# Mutating a minibinder against GemA

The binder covers a helical surface of the bacterial GemA protein, where a stretch near the N-terminus and a patch further along the chain present a mix of hydrophobic, polar and charged side chains.

Target sequence: MTPSNSALARIHIAKKELALTDEAYRDILHHYFQVDSAKELNERQARDLINLFKAKGWQPRFDGQKQQRKTDGQYLEIKPGPAAKQQRKVLALWHALGYDINKIHARVKKQFGVDRFEWLEDSKALHILITDLEHRLKTQGTQKK

Starting binder, 63 residues: SPPTDEMMRRFLAFLDANSSTRAFRRERRMLRRRLNRSTSARERFFLRIFIEILDMLMAMQAQ

Predicted complex (target, then binder):
């Protein structure tokens, strides 16, 4: 049971735009869907994976409208409002730093005691994270590239 | 909107409308020609990704 070609394309584009390593990508497939490749997903699972990538900060959109990074409401339960904006900003900074997207959950668990990033809705906690990542991005610029 | 957003929309629409290996080969040839002409690093980045996707889909069809 193979997802549509468009769904497979979206998954591959998101992987490349998020700069996921093959190991991180494989870990996502194994952890959430118990498969080795996207072609083993069904249509629902492919949609869930695309939504997971959107929640992880997949941002450039190809539909001609301005698209902020969005978390949709699959199993992540990101509510509309100020927290969603801050959450999208954190994901943008995480991506800009080149960090492994799978490590964001460990970071918020360690610092705020929240098991998944999409469950962190406290505005003050999100601001602390934004401030730290902005500082790291500034510092990373002095060593880059 | 950037031209690369329009490129993505067009590519995904192409995949929604076509499923044959022949159509994929024809599109890949067109994308390669655009890649050869392109001077935009961002455009080249996505053109390479689209070609990669077509190669993957054609490989799946050959199974």
């Amino acid at each position: 049971m193979t997802p549509s070609n468009s769904a497979l394309a979206r998954i591959h584009i998101a992987k490349k735009e998020l700069a996921l390593t093959d190991e991180a990508y494989r870990d996502i497939l194994h952890h959430y869907f118990q498969v080795d490749s996207a072609k083993e997903l069904n249509e629902r699972q492919a949609r869930d994976l695309i939504n997971l990538f959107k929640a992880k900060g997949w941002q450039p959109r190809f539909d001609g409208q301005k698209q902020q990074r969005k978390t949709d409401g699959q199993y992540l339960e990101i509510k509309p409002g100020p927290a969603a904006k801050q959450q999208r900003k954190v994901l943008a900074l995480w991506h800009a730093l080149g960090y492994d997207i799978n490590k964001i959950h460990a970071r918020v668990k360690k610092q705020f005691g929240v098991d998944r990033f999409e469950w962190l809705e406290d505005s003050k906690a999100l601001h602390i994270l934004i401030t730290d990542l902005e500082h790291r991005l500034k510092t990373q610029g002095t060593q880059k590239k | 909107s950037p031209p690369t957003d329009e490129m993505m929309r067009r590519f995904l629409a192409f995949l929604d409308a076509n499923s044959s290996t022949r159509a994929f080969r024809r599109e890949r040839r067109m994308l390669r020609r655009r890649l050869n002409r392109s001077t935009s690093a961002r455009e080249r980045f996505f053109l390479r990704i689209f070609i990669e996707i077509l190669d993957m889909l054609m490989a799946m069809q050959a199974q």

All structures and outcomes here come from computational prediction, not from an assay. Each step mutates the parent sequence, meaning the best design so far, and only predicted improvements are carried forward.

## Step 1: L12Q

Q: Does L12Q improve binding to the target?

A: No, it makes predicted binding far worse. Leu12, in the binder's first helix, rests against target Arg10 and Phe62. Glutamine keeps the phenylalanine contact and hydrogen-bonds to target Ser6, but leaves the arginine. The binder shifts, and its Met56 loses target His12. The new bond apparently cannot replace hydrophobic packing.

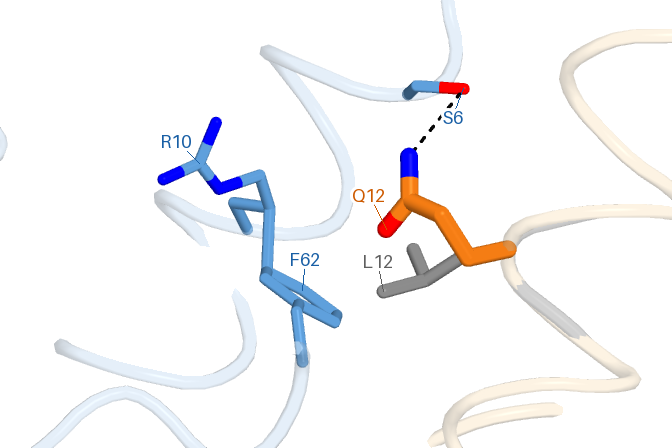
L12Q, with the old side chain in gray, the new one in orange, and target Ser6, Arg10 and Phe62 in blue. These views use one predicted model apiece and draw its polar contacts as dashes; the text goes by what most predictions agree on, which may be fewer bonds.

## Step 2: L15V

Q: Any binding penalty from L15V?

A: None is predicted, and no bonus either. Binder Leu15, also in the first helix, lies against target Asn5 and Ser6. The shorter valine reaches only the asparagine. As the binder shifts, its Val15 and Asn18 gain backbone hydrogen bonds to target Asn5, and its Asp16 settles against target Ser6, which may compensate.

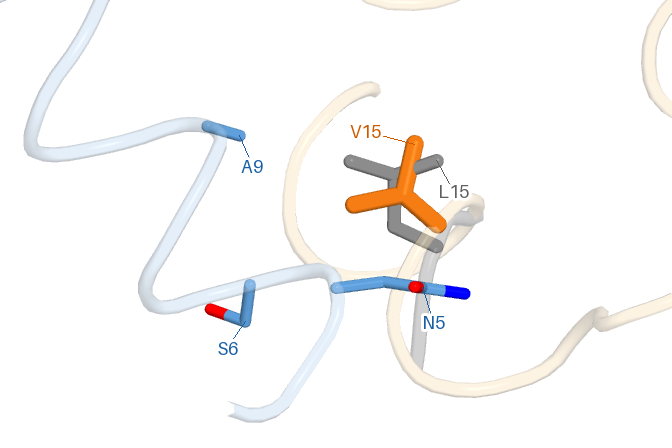
L15V beside target Asn5, Ser6 and Ala9.

## Step 3: E52L

Q: Does E52L help or hurt?

A: It hurts predicted binding badly. Glu52, in the binder's third helix, hydrogen-bonds to target His12 and forms a salt bridge with target Lys16. Leucine can do neither and only grazes the lysine, so losing the carboxylate is the likely cause.

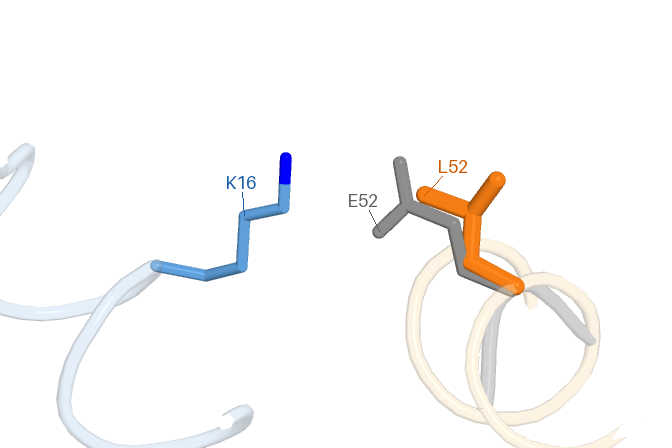
E52L beside target Lys16.

## Step 4: L15P

Q: Compared with the parent sequence, does the L15P version bind better?

A: No, predicted binding declines sharply. Leucine contacts target Asn5 and Ser6, whereas the proline variant cannot be placed reliably on the target. Proline lacks a backbone amide hydrogen and probably disrupts the binder's first helix.

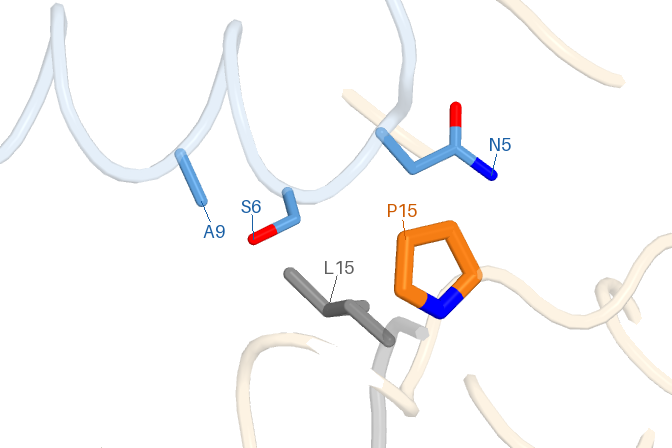
L15P laid onto the parent's pose, near target Asn5, Ser6 and Ala9.

## Step 5: Q63A

Q: If the parent sequence acquires Q63A, which way does binding move?

A: Probably nowhere; the prediction stays flat. Gln63, at the binder's tail, only brushes target Lys39, and alanine makes no lasting contact. The pose changes, but there seems little to lose here.

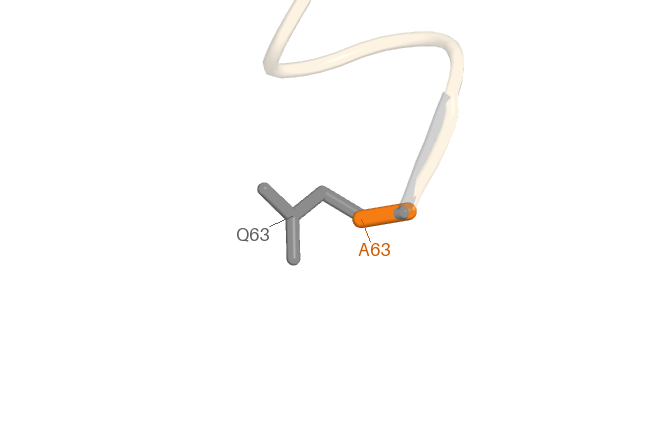
Q63A, with no target residue close enough to draw.

## Step 6: L15G

Q: Does L15G favor or disfavor binding?

A: It strongly disfavors modelled binding. Binder Gly15 and Asn18 make backbone hydrogen bonds to target Asn5, but the packing against target Asn5 and Ser6 disappears. The valine variant has the same bonds and holds level, suggesting that a side chain is needed here, for packing, helix stability or both.

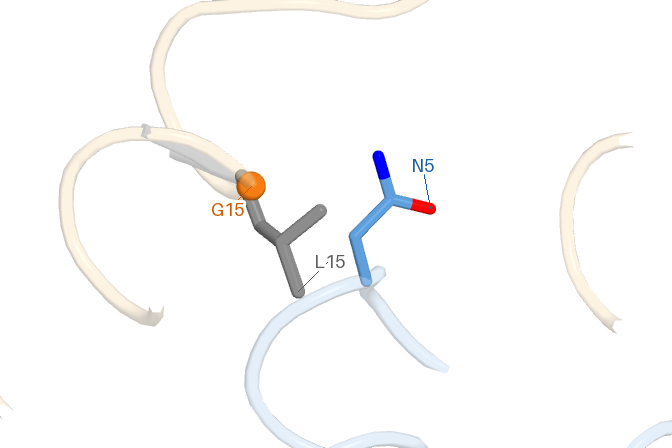
L15G beside target Asn5.

## Step 7: E6S

Q: Does E6S improve binding?

A: No, it is predicted to be roughly neutral. Neither glutamate nor serine at this position in the binder's first helix keeps in contact with the target, which probably explains the tolerance.

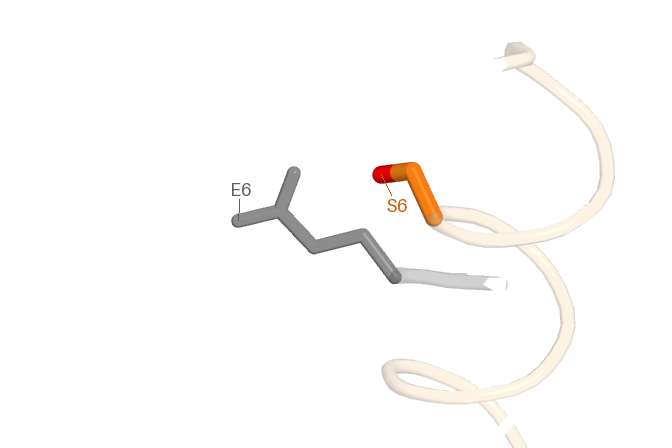
E6S, with no target residue near enough to show.

## Step 8: F24Y

Q: Any binding penalty from F24Y?

A: Yes, a predicted penalty. Phe24, in the binder's second helix, hardly reaches target Asn5, while tyrosine hydrogen-bonds to it. The contacts do not explain the decline, but they show that an added hydrogen bond need not help.

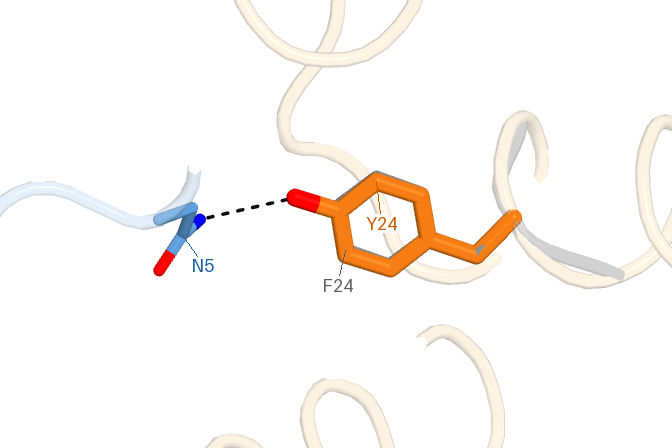
F24Y beside target Asn5.

## Step 9: L15I

Q: Does L15I help or hurt?

A: Neither, according to the prediction. Isoleucine covers target Asn5 and Ser6 as leucine does, although binder Met56 loses contact with target His12. An aliphatic side chain of the same size appears to serve equally well.

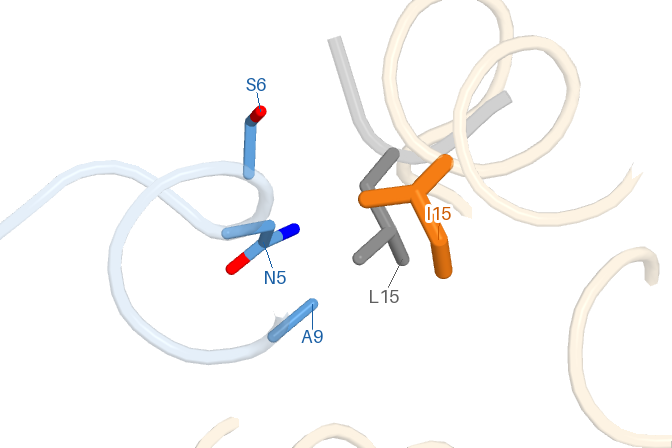
L15I beside target Asn5, Ser6 and Ala9.

## Step 10: F24M

Q: Does the F24M version bind better than the parent sequence?

A: No, computed binding is on a par. The binder repositions, but methionine, like phenylalanine, merely skims target Asn5. The aromatic ring seems dispensable at this edge of the interface.

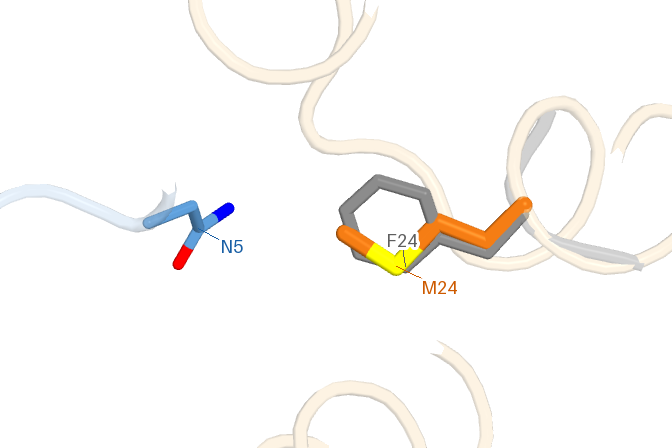
F24M beside target Asn5.

## Step 11: N18M

Q: Supposing the parent sequence gains N18M, where does binding go?

A: It is expected to stay level. Asn18 sits in a binder loop and makes only glancing contact with target Asn5. Methionine does the same, so its hydrophobic chain apparently finds little to grip.

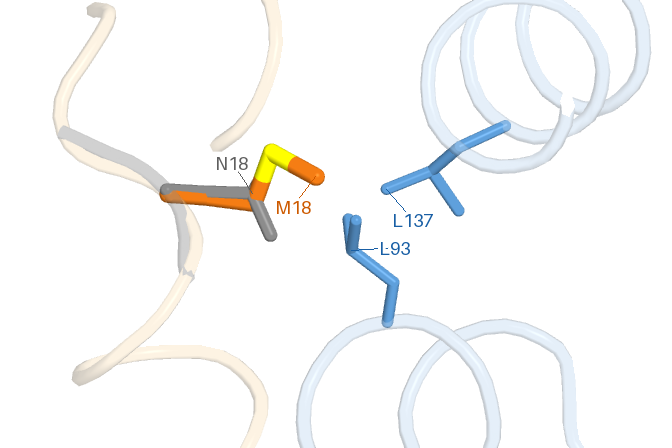
N18M with target Leu93 and Leu137.

## Step 12: L15Y

Q: Is binding favored or disfavored by L15Y?

A: It is disfavored in the prediction. Tyrosine keeps target Asn5, adds a backbone hydrogen bond to it, and trades target Ser6 for Ala9. The binder shifts, and its Asp16 gains hydrogen bonds to the backbone of target Asn5 and Ser6. Despite these additions, the ring may be too bulky for a site that accepts leucine, isoleucine and valine.

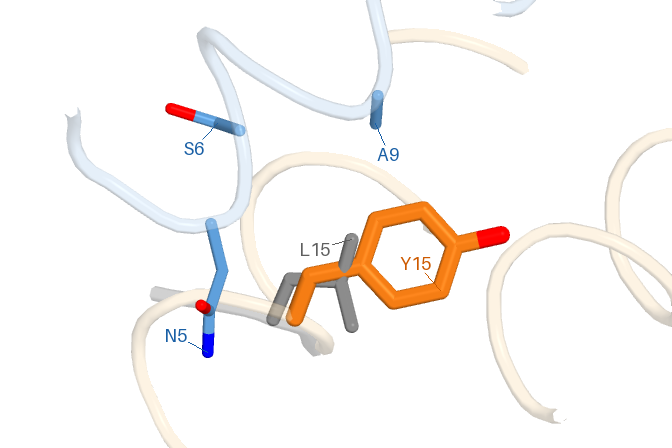
L15Y beside target Asn5, Ser6 and Ala9.

## Step 13: I49L

Q: Does I49L improve binding?

A: No, it makes predicted binding worse. From the binder's third helix, both side chains press against target Ile13 and Lys16, but the pose changes. Binder Met56 and Leu57 gain target Leu8, and binder Glu52 adds packing against target His12, while binder Phe46 loses target Glu17. Isoleucine's branching may seat the helix more favorably.

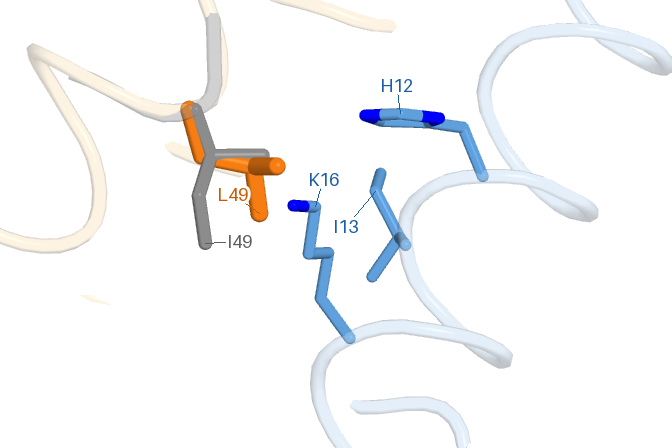
I49L beside target His12, Ile13 and Lys16.

## Step 14: L57A

Q: Is there a binding penalty from L57A?

A: Yes, a large one is predicted. Leu57, in the binder's third helix, leans on target Asn5, which alanine scarcely reaches. The longer side chain probably fills space at the interface and may also support the binder's fold.

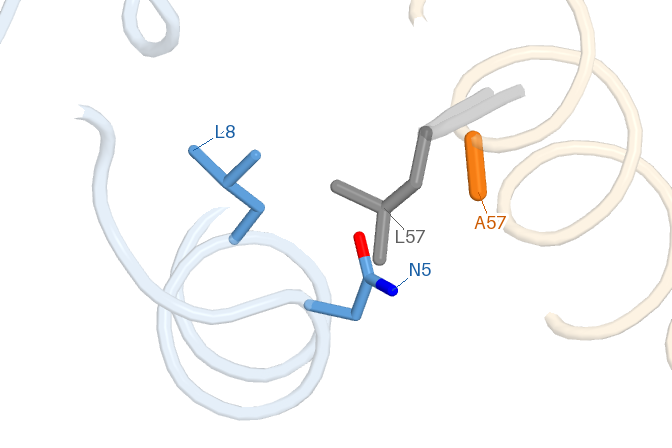
L57A beside target Asn5 and Leu8.

## Step 15: F46Y

Q: Does F46Y help or hurt?

A: It helps predicted binding and joins the parent sequence. Phe46, in the binder's third helix, lies against target Glu17. Tyrosine preserves that packing and adds a hydrogen bond to the same residue, plausibly because the ring already holds the new hydroxyl near the carboxylate.

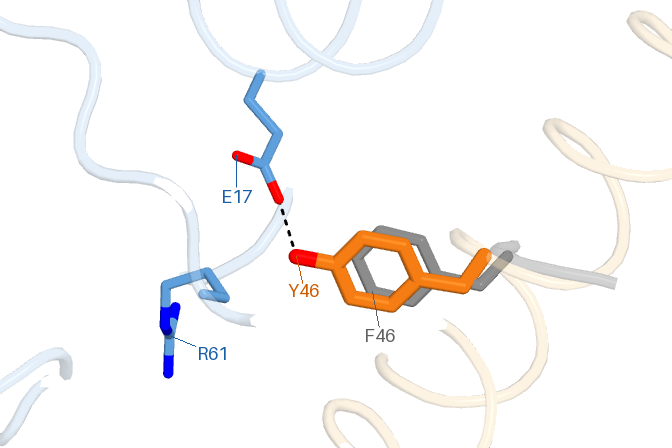
F46Y beside target Glu17 and Arg61.

## Step 16: M8I

Q: Compared with the parent sequence, now carrying F46Y, does the M8I version bind better?

A: Yes, predicted binding improves, and the mutation is kept. Met8, in the binder's first helix, touches target Ile13 and Phe62. Isoleucine retains only the phenylalanine, and binder Ile53 also loses target Ile13. These contacts do not explain the gain, though a compact, less flexible side chain may fit the ring better.

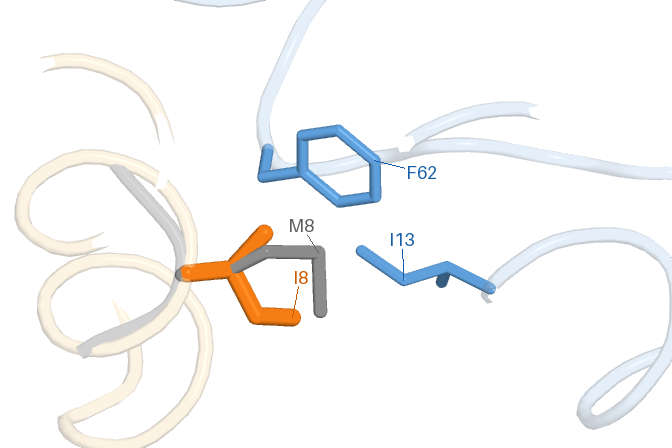
M8I beside target Ile13 and Phe62.

## What this target wants from a binder

The best design carries M8I/F46Y and is predicted to bind far better than the starting binder.

Final sequence: SPPTDEMIRRFLAFLDANSSTRAFRRERRMLRRRLNRSTSARERFYLRIFIEILDMLMAMQAQ

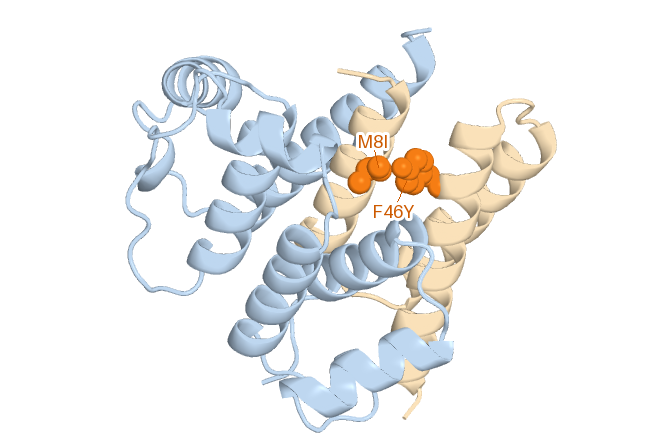
The final complex, with the target in pale blue, the binder in pale orange and the M8I/F46Y side chains as orange spheres.

On the binder's first helix, the predictions favor aliphatic side chains: Ile8 against target Phe62, Leu12 against target Arg10 and Phe62, and leucine, isoleucine or valine at position 15 beside target Asn5.

On the third helix, they favor packing combined with matched polar groups. Binder Tyr46 hydrogen-bonds to target Glu17, and binder Glu52 pairs with target His12 and Lys16. Binder Ile49 covers target Ile13 and Lys16, while binder Leu57 reaches target Asn5.

Binder positions 6, 18 and 63 tolerate the substitutions tried, and position 24 accepts methionine. The predictions argue against glutamine at 12, proline, glycine or tyrosine at 15, tyrosine at 24, leucine at 49 or 52, and alanine at 57, even where the change adds a hydrogen bond.